# Minibinder variants against a bacterial DUF3221 domain-containing protein

Target sequence: MKIILLTSFLILFFLQGCEKGYFGSPAPIKKLLENPREYDNRAVYIEGEVNEVFSLFVIKYFTVKDSTGEIIVVTDRILPKKGEKIKVRGRVAEAFSVGDKTLTVFKEERD

Starting binder sequence: SSPEEIVERIIVGLDKIYRRIERGDTGDYYDEEFHFRDEGGLSEQTVLRIFSMLRDYIRDNNISTDVVRRTIERYDLSPEIRRLLLDLIRRIEQ

Folding the sequences together gives this model.
């Protein structure tokens, strides 16, 4: 009886710690694209497959695609390879658009 | 290279990319002169992405819009690219 209660308490405590340790869980890319203002001034993670890789002088980006969408990731680090599975920390930014469309980007950050 | 020279080169590179898209040359491409690499194919979205990052670069480095104006005057850019750059100048100066 007492051993079972102690074991259950330790399991609950461990699960609580695991939930806190998953604080950096990736956000669905669709949510970043649909509600970019929800992510103003806070860093989040995204996770997915690298679909495009691009450079033109100092302009470097790749795209990350998950099951919900695809977003451009701006970086000053070494570019990943197309097809690579990656988890990226960064911030949503509102982009300058052509016509009436606003382009949403993800600016990679270091911890 | 100075940030102003980099802006000029990005604009010229953007115009070259736009012209490739217009003529259907959208496959993977590399151009050493422009430090250009594309894996995934060129599209109209590519132009928008470069334009957005050019704006960010100008803002982040406090570059004068005079660089953009001089580049428009110096090069025979596609009308579509010229229009985008004039709009960029207008939005920054507001």

The structures and binding outcomes described here were computed rather than measured, so they are best read as plausible estimates.

## Variant 1

With p.Glu39Lys + p.Asp56Met, the design was predicted to bind about as well as the starting sequence, which remained the parent. Binder position 39, in strand 2, kept its backbone hydrogen bond to target Val53, a bond that needs no particular side-chain charge. In helix 2, Met56 traded a salt bridge with target Lys107 for contact with target Glu94 and Val105, which may have offset the loss.

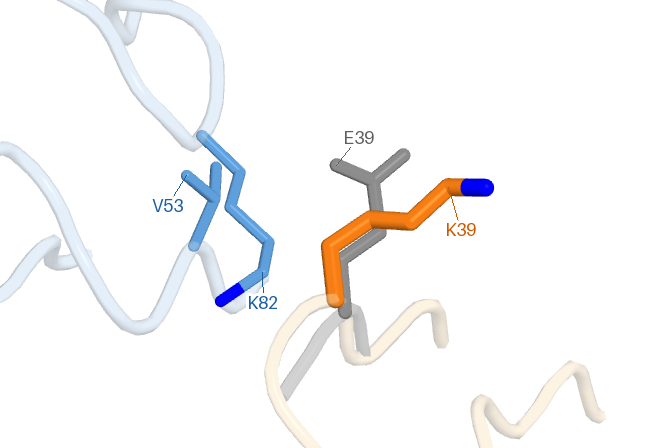
The p.Glu39Lys edit beside target Val53 and Lys82, with the old side chain in gray, the new one in orange and target residues in blue. Here and below, any dashes link polar atoms that lie close in one sampled model; a bond that most other predictions lack is treated as absent in the text.

## Variant 2

The edits p.His35Asn + p.Gly40Ser + p.Arg91Tyr were expected to give a much weaker binder. In the parent sequence, His35 lay against target Phe57 and bonded to its backbone, loop residue Gly40 grazed target Asn51, Glu52 and Lys82, and Arg91 in helix 4 met target Phe96. The variant could not be placed reliably. Lost aromatic packing or a less flexible loop might have contributed, but neither was tested alone.

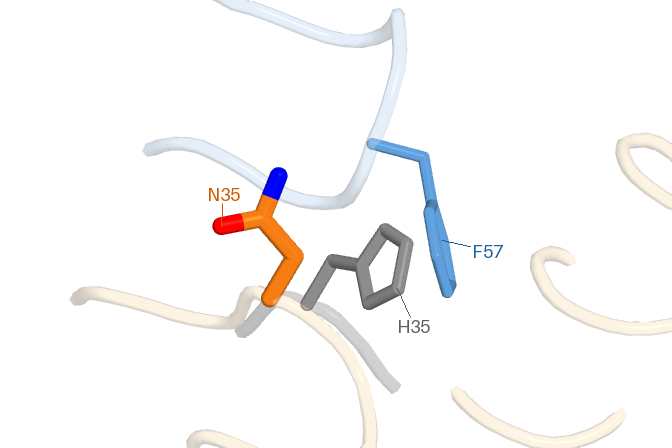
The p.His35Asn edit with target Phe57.

## Variant 3

Combining p.Gly13Ser + p.Asp87Tyr made predicted binding far worse. Both original residues had been peripheral, with Gly13 in helix 1 just reaching target Leu56, and Asp87 in helix 4 skimming target Phe96 and Ser97. Each edit added bulk, but no dependable complex emerged, and those light contacts did not explain so large a loss.

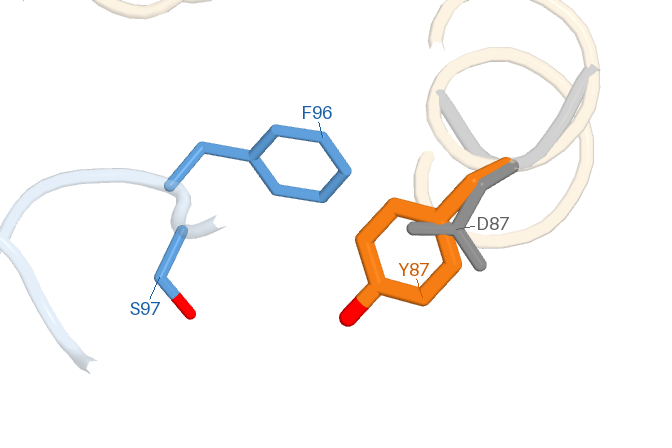
The p.Asp87Tyr edit, overlaid on the parent pose, with target Phe96 and Ser97.

## Variant 4

For p.Phe34Leu + p.His35Phe + p.Arg37Met, predicted binding was essentially unchanged. Binder Leu34 and Phe35 both still offered nonpolar surface to target Phe57. The backbone bonds from binder positions 35 and 37 to target Phe57 and Ser55 survived, and Met37 added contact with target Val53. Elsewhere, binder Asp56 lost its salt bridge and Arg91 left target Phe96, so gains and losses may have balanced.

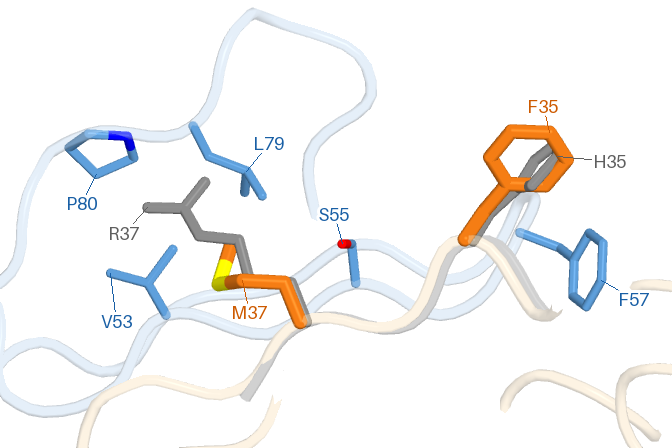
The p.Arg37Met + p.His35Phe edits with target Val53, Ser55 and Phe57.

## Variant 5

The variant carrying p.Arg37Ser + p.Arg55Tyr was predicted to bind worse. Binder Arg37 had paired with the backbone of target Ser55, while Arg55 in helix 2 had rested on target Phe96. Serine can make the same backbone bond and tyrosine can pack against a ring, so with the new binding geometry uncertain, the cause remained unclear.

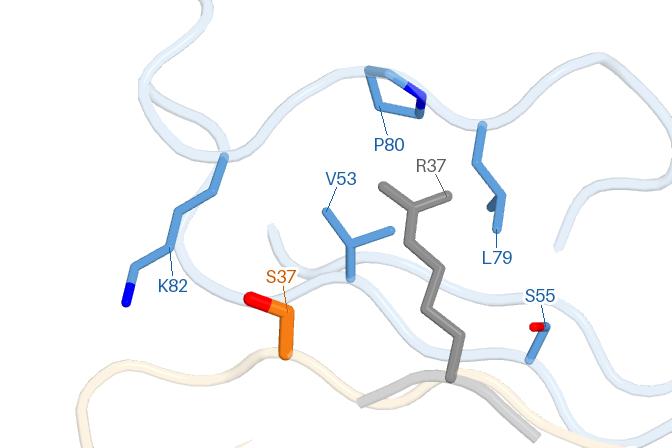
The p.Arg37Ser edit, overlaid on the parent pose, with target Val53, Ser55, Leu79 and Pro80.

## Variant 6

A far weaker binder was expected from p.Glu39Tyr + p.Gly40Lys + p.Leu54Ala. In the parent sequence, Glu39 bonded to the backbone of target Val53, Gly40 followed it in the loop, and Leu54 in helix 2 brushed target Ile59. No trustworthy arrangement was found for the variant. As in variant 2, the loop may have needed glycine's flexibility, although shortening Leu54 could also have loosened the binder's own fold.

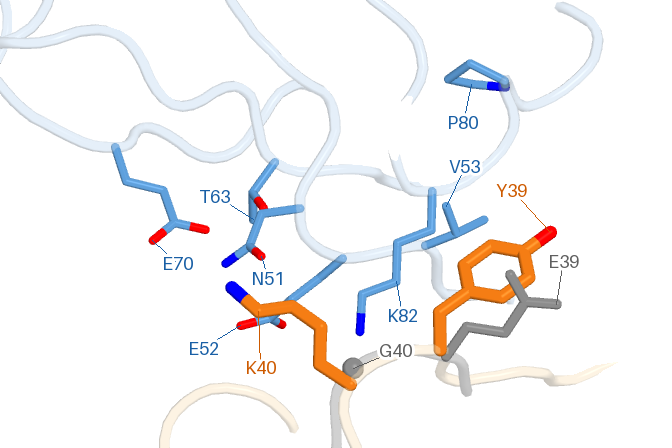
The p.Glu39Tyr + p.Gly40Lys edits, overlaid on the parent pose, with target Asn51, Glu52, Val53 and Lys82.

## Variant 7

After p.Arg9Ile + p.Arg37Val, the design was predicted to bind much worse. Arg9 in helix 1 had leaned against target Phe57, and binder Arg37 had bonded to target Ser55 through the backbone. The shorter isoleucine may have failed to reach the ring, but the variant's position on the target was unresolved and the two effects could not be separated.

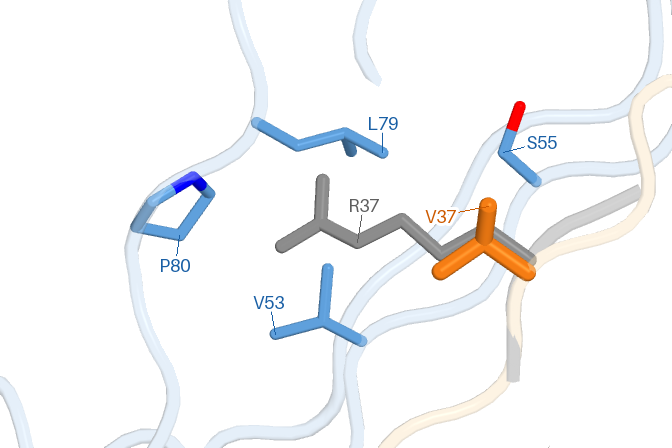
The p.Arg37Val edit with target Val53, Ser55, Leu79 and Pro80.

## Variant 8

The combination p.Arg37Ile + p.Met53Gln + p.Arg55Glu left expected binding about level. Binder Ile37 preserved the backbone bond to target Ser55, showing that a branched side chain could fit there. In helix 2, Gln53 still met target Ile59 and Val74 but no longer Tyr61, and Glu55 only skirted target Phe96. Binder Arg59 was no longer close to target Lys107, and reduced repulsion perhaps compensated for the thinner packing.

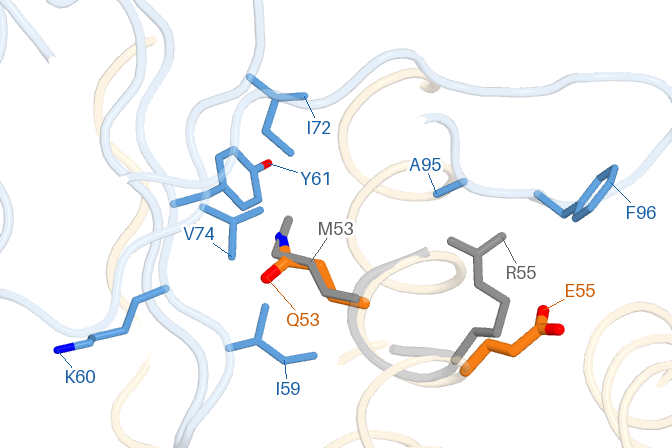
The p.Met53Gln + p.Arg55Glu edits with target Ile59, Tyr61, Val74 and Phe96.

## Variant 9

Introducing p.Met53Phe + p.Asp56Glu made little difference to predicted binding. Binder Phe53 covered the same hydrophobic patch as methionine, formed by target Ile59, Tyr61 and Val74, while Glu56 retained the salt bridge to target Lys107. Both edits conserved the local chemistry, and their extra size apparently brought no net benefit.

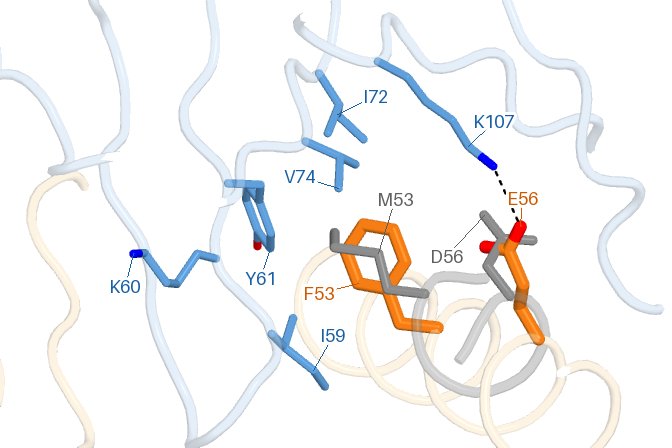
The p.Met53Phe + p.Asp56Glu edits with target Ile59, Tyr61, Val74 and Lys107.

## Variant 10

The pair p.Arg37Val + p.Leu48Ile was expected to yield a weaker binder. Before the edits, binder Arg37 paired with target Ser55, and Leu48 in helix 2 sat against target Val98. The new complex was too uncertain to interpret. Isoleucine suits helices less well than leucine, which may have mattered, but valine at binder position 37 had also accompanied the loss in variant 7.

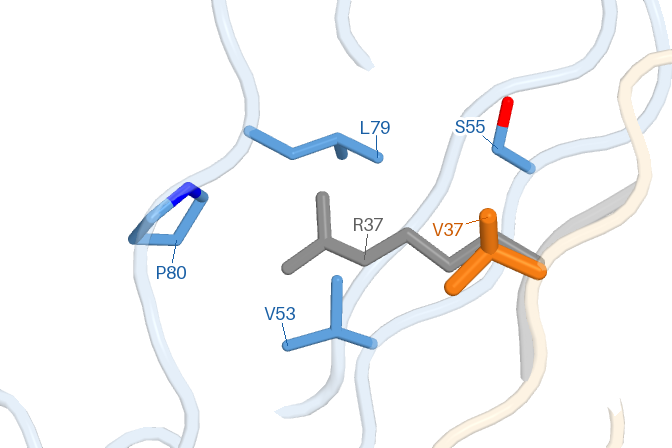
The p.Arg37Val edit near target Val53, Ser55, Leu79 and Pro80.

## Variant 11

With p.Phe36Ile + p.Asp87Ile, the design was predicted to bind far better, and it became the parent sequence. In strand 2, Phe36 had contacted target Phe54 and Leu56, whereas Ile36 engaged only Leu56. In helix 4, Asp87 had lain at the edge of target Phe96 and Ser97, and Ile87 lightly met target Val98. Binder Leu48 also reached target Leu103, while binder His35 lost its backbone bond.

These contacts alone did not explain the gain. Isoleucine favors strands, and removing a carboxylate beside a hydrophobic loop could make that surface easier to bury, but neither edit was isolated.

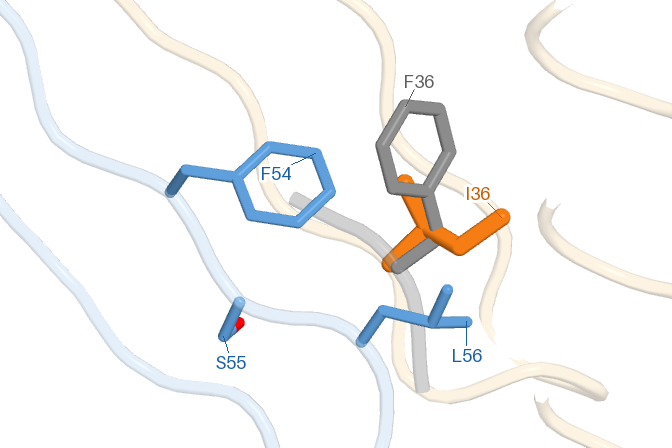
The p.Phe36Ile edit with target Phe54, Ser55 and Leu56.

## Variant 12

Adding p.Asp38Asn + p.Gly41Lys + p.Phe51Leu was expected to make a stronger binder, and all three edits were carried forward. Asn38 in strand 2 stayed against target Phe54, Leu51 in helix 2 stayed against target Phe96, and loop residue Lys41, like the glycine, only grazed target Glu52. Binder His35 regained its backbone bond to target Phe57, while Arg55 lost contact with target Phe96. A less negative binder surface near target Glu52 plausibly helped, although no new salt bridge appeared.

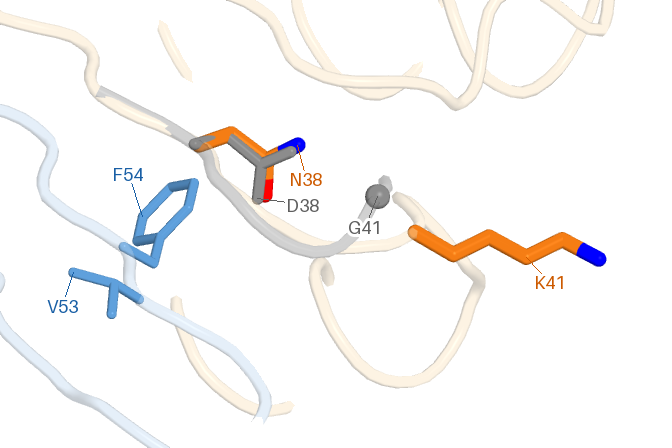
The p.Asp38Asn + p.Gly41Lys edits with target Val53 and Phe54.

## Variant 13

The variant with p.Leu14Arg + p.Arg37Gln was predicted to bind far worse than the new parent sequence. Leu14 in helix 1 had made slight contact with target Leu56, and binder Arg37 had supplied the backbone bond to target Ser55. Putting a charge near that hydrophobic surface seemed the likelier problem, since position 37 had accepted other residues, but there was no reliable structure to confirm it.

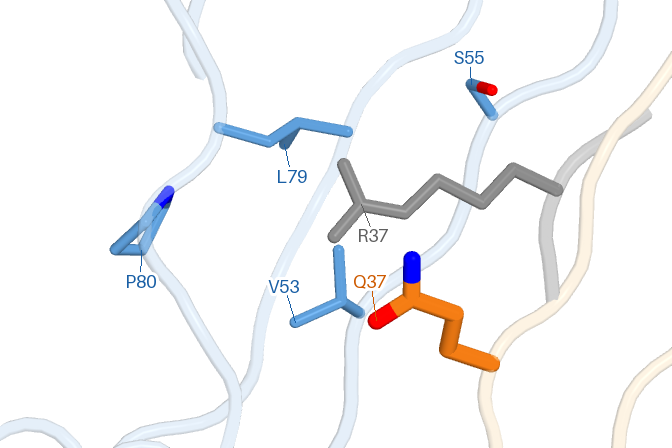
The p.Arg37Gln edit, overlaid on the parent pose, with target Val53, Ser55, Leu79 and Pro80.

## Variant 14

The edits p.Glu39Asn + p.Lys41His produced no appreciable change in expected binding and were not kept. Binder Asn39 maintained the backbone bond to target Val53 and added contact with target Lys82, while His41 stayed on the fringe of target Glu52. Because histidine is mostly neutral, a full positive charge at binder position 41 appeared dispensable, at least when the nearby Glu39 was also neutralized.

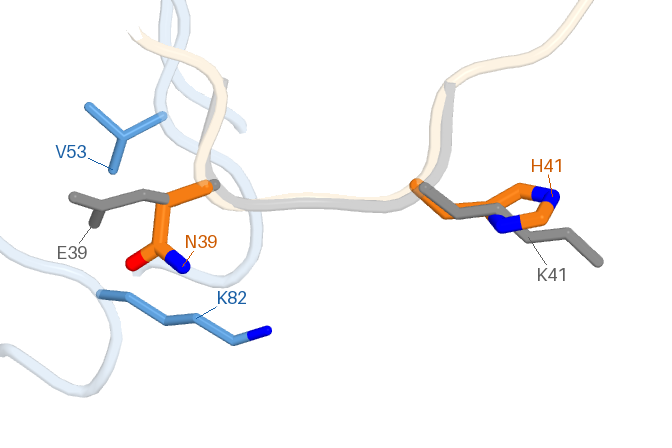
The p.Glu39Asn + p.Lys41His edits with target Val53 and Lys82.

## Variant 15

Carrying p.Glu33Leu + p.Arg37Glu + p.Glu39Phe, the design was predicted to bind much like the parent sequence, which was retained. Binder loop position 33 remained marginal to target Phe57. Binder Glu37 and Phe39 kept their backbone bonds to target Ser55 and Val53, and the new ring also lay against Val53. The strand pairing thus tolerated both a charge reversal and an aromatic residue, consistent with its reliance on main-chain atoms.

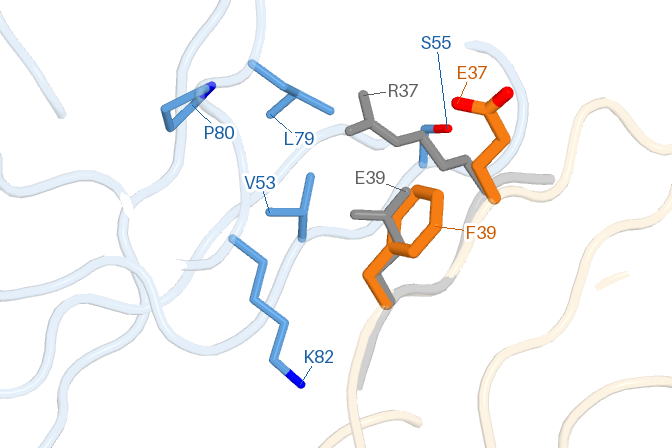
The p.Glu39Phe + p.Arg37Glu edits with target Val53, Ser55 and Lys82.

## Variant 16

Together, p.Gly13Phe + p.Glu39Leu were expected to give a weaker binder. Where Gly13 had just reached target Leu56, Phe13 pressed against target Phe54, which binder Ile17 no longer contacted. Leu39 met target Glu52 and Phe54 but lost the backbone bond to target Val53, and binder Ile6 and Phe34 switched partners. The bulky ring may have shifted the interface and disturbed the strand pairing, though the leucine could have contributed.

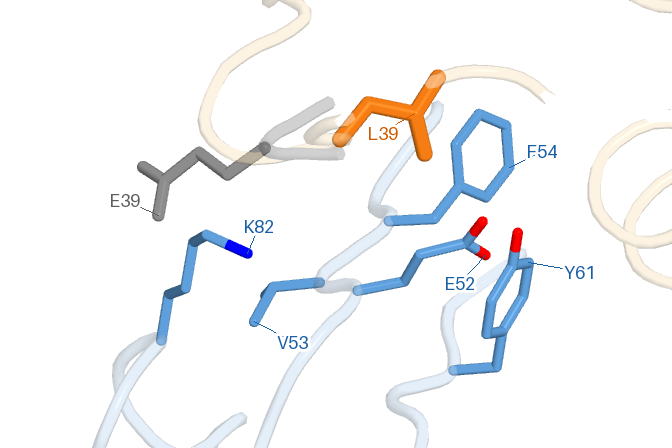
The p.Glu39Leu edit with target Glu52, Val53 and Phe54.

## Variant 17

The variant bearing p.Gly13Gln + p.Arg49Thr was predicted to bind better, and both edits were kept. Binder Gln13 made fuller contact with target Leu56, perhaps filling space with a more adaptable side chain than phenylalanine. In helix 2, Thr49 still met target Tyr61 but gave up arginine's salt bridge to target Glu52 and its contacts with target Ile72 and Leu103. Binder Gln45 took over those hydrophobic partners, and binder Leu42 reached target Phe54. This repacking may have outweighed the losses, which included binder Ile50's contact with target Leu56.

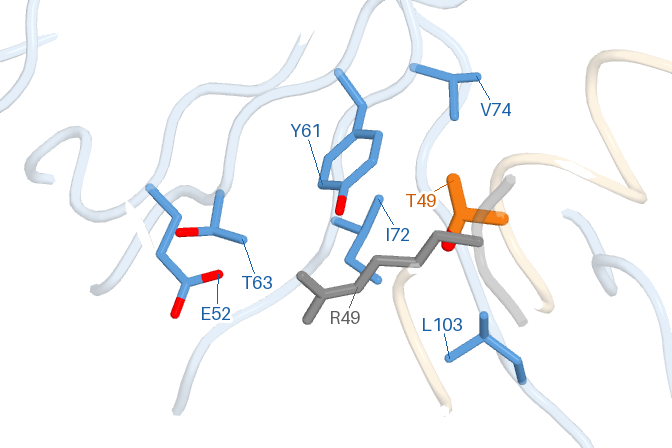
The p.Arg49Thr edit with target Glu52, Tyr61, Ile72 and Leu103.

## The resulting design and the target's preferences

Variant 17 was the best overall and was expected to be a far stronger binder than the start. It carried p.Gly13Gln + p.Phe36Ile + p.Asp38Asn + p.Gly41Lys + p.Arg49Thr + p.Phe51Leu + p.Asp87Ile, and its interface was modelled with confidence.

Final binder sequence: SSPEEIVERIIVQLDKIYRRIERGDTGDYYDEEFHIRNEGKLSEQTVLTILSMLRDYIRDNNISTDVVRRTIERYDLSPEIRRLLLILIRRIEQ

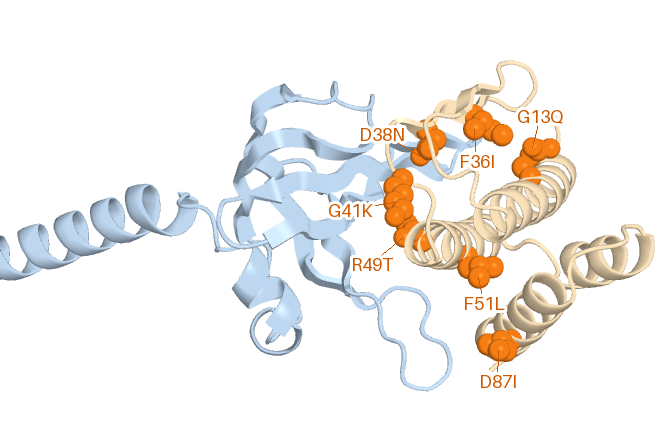
The whole final complex, with the target in pale blue, the binder in pale orange and side chains that differ from the start as orange spheres.

The predictions favored a binder that paired with the target's strand while covering the hydrophobic residues alongside it. Binder positions 35, 37 and 39 supplied backbone bonds to target Phe57, Ser55 and Val53, and the latter two positions accepted quite varied side chains. Binder Ile10, Gln13, Ile17, Ile36, Asn38 and Ile50 gave target Phe54 and Leu56 an aliphatic or neutral polar cover, while binder Arg9 and Phe34 met target Phe57.

At target Phe96 and Val98, the favored surface was aliphatic, made of binder Leu51, Leu84, Ile87 and Leu88. Binder position 53 reached target Ile59 and Val74 with methionine, phenylalanine or glutamine. Salt bridges seemed less important, as those from binder positions 49 and 56 could be traded for packing.

The predictions argued against replacing binder Gly40, placing arginine at 14, phenylalanine at 13 or valine at 37, and losing the backbone bond at 39. Because every variant combined edits, each of these position-specific preferences remained an inference.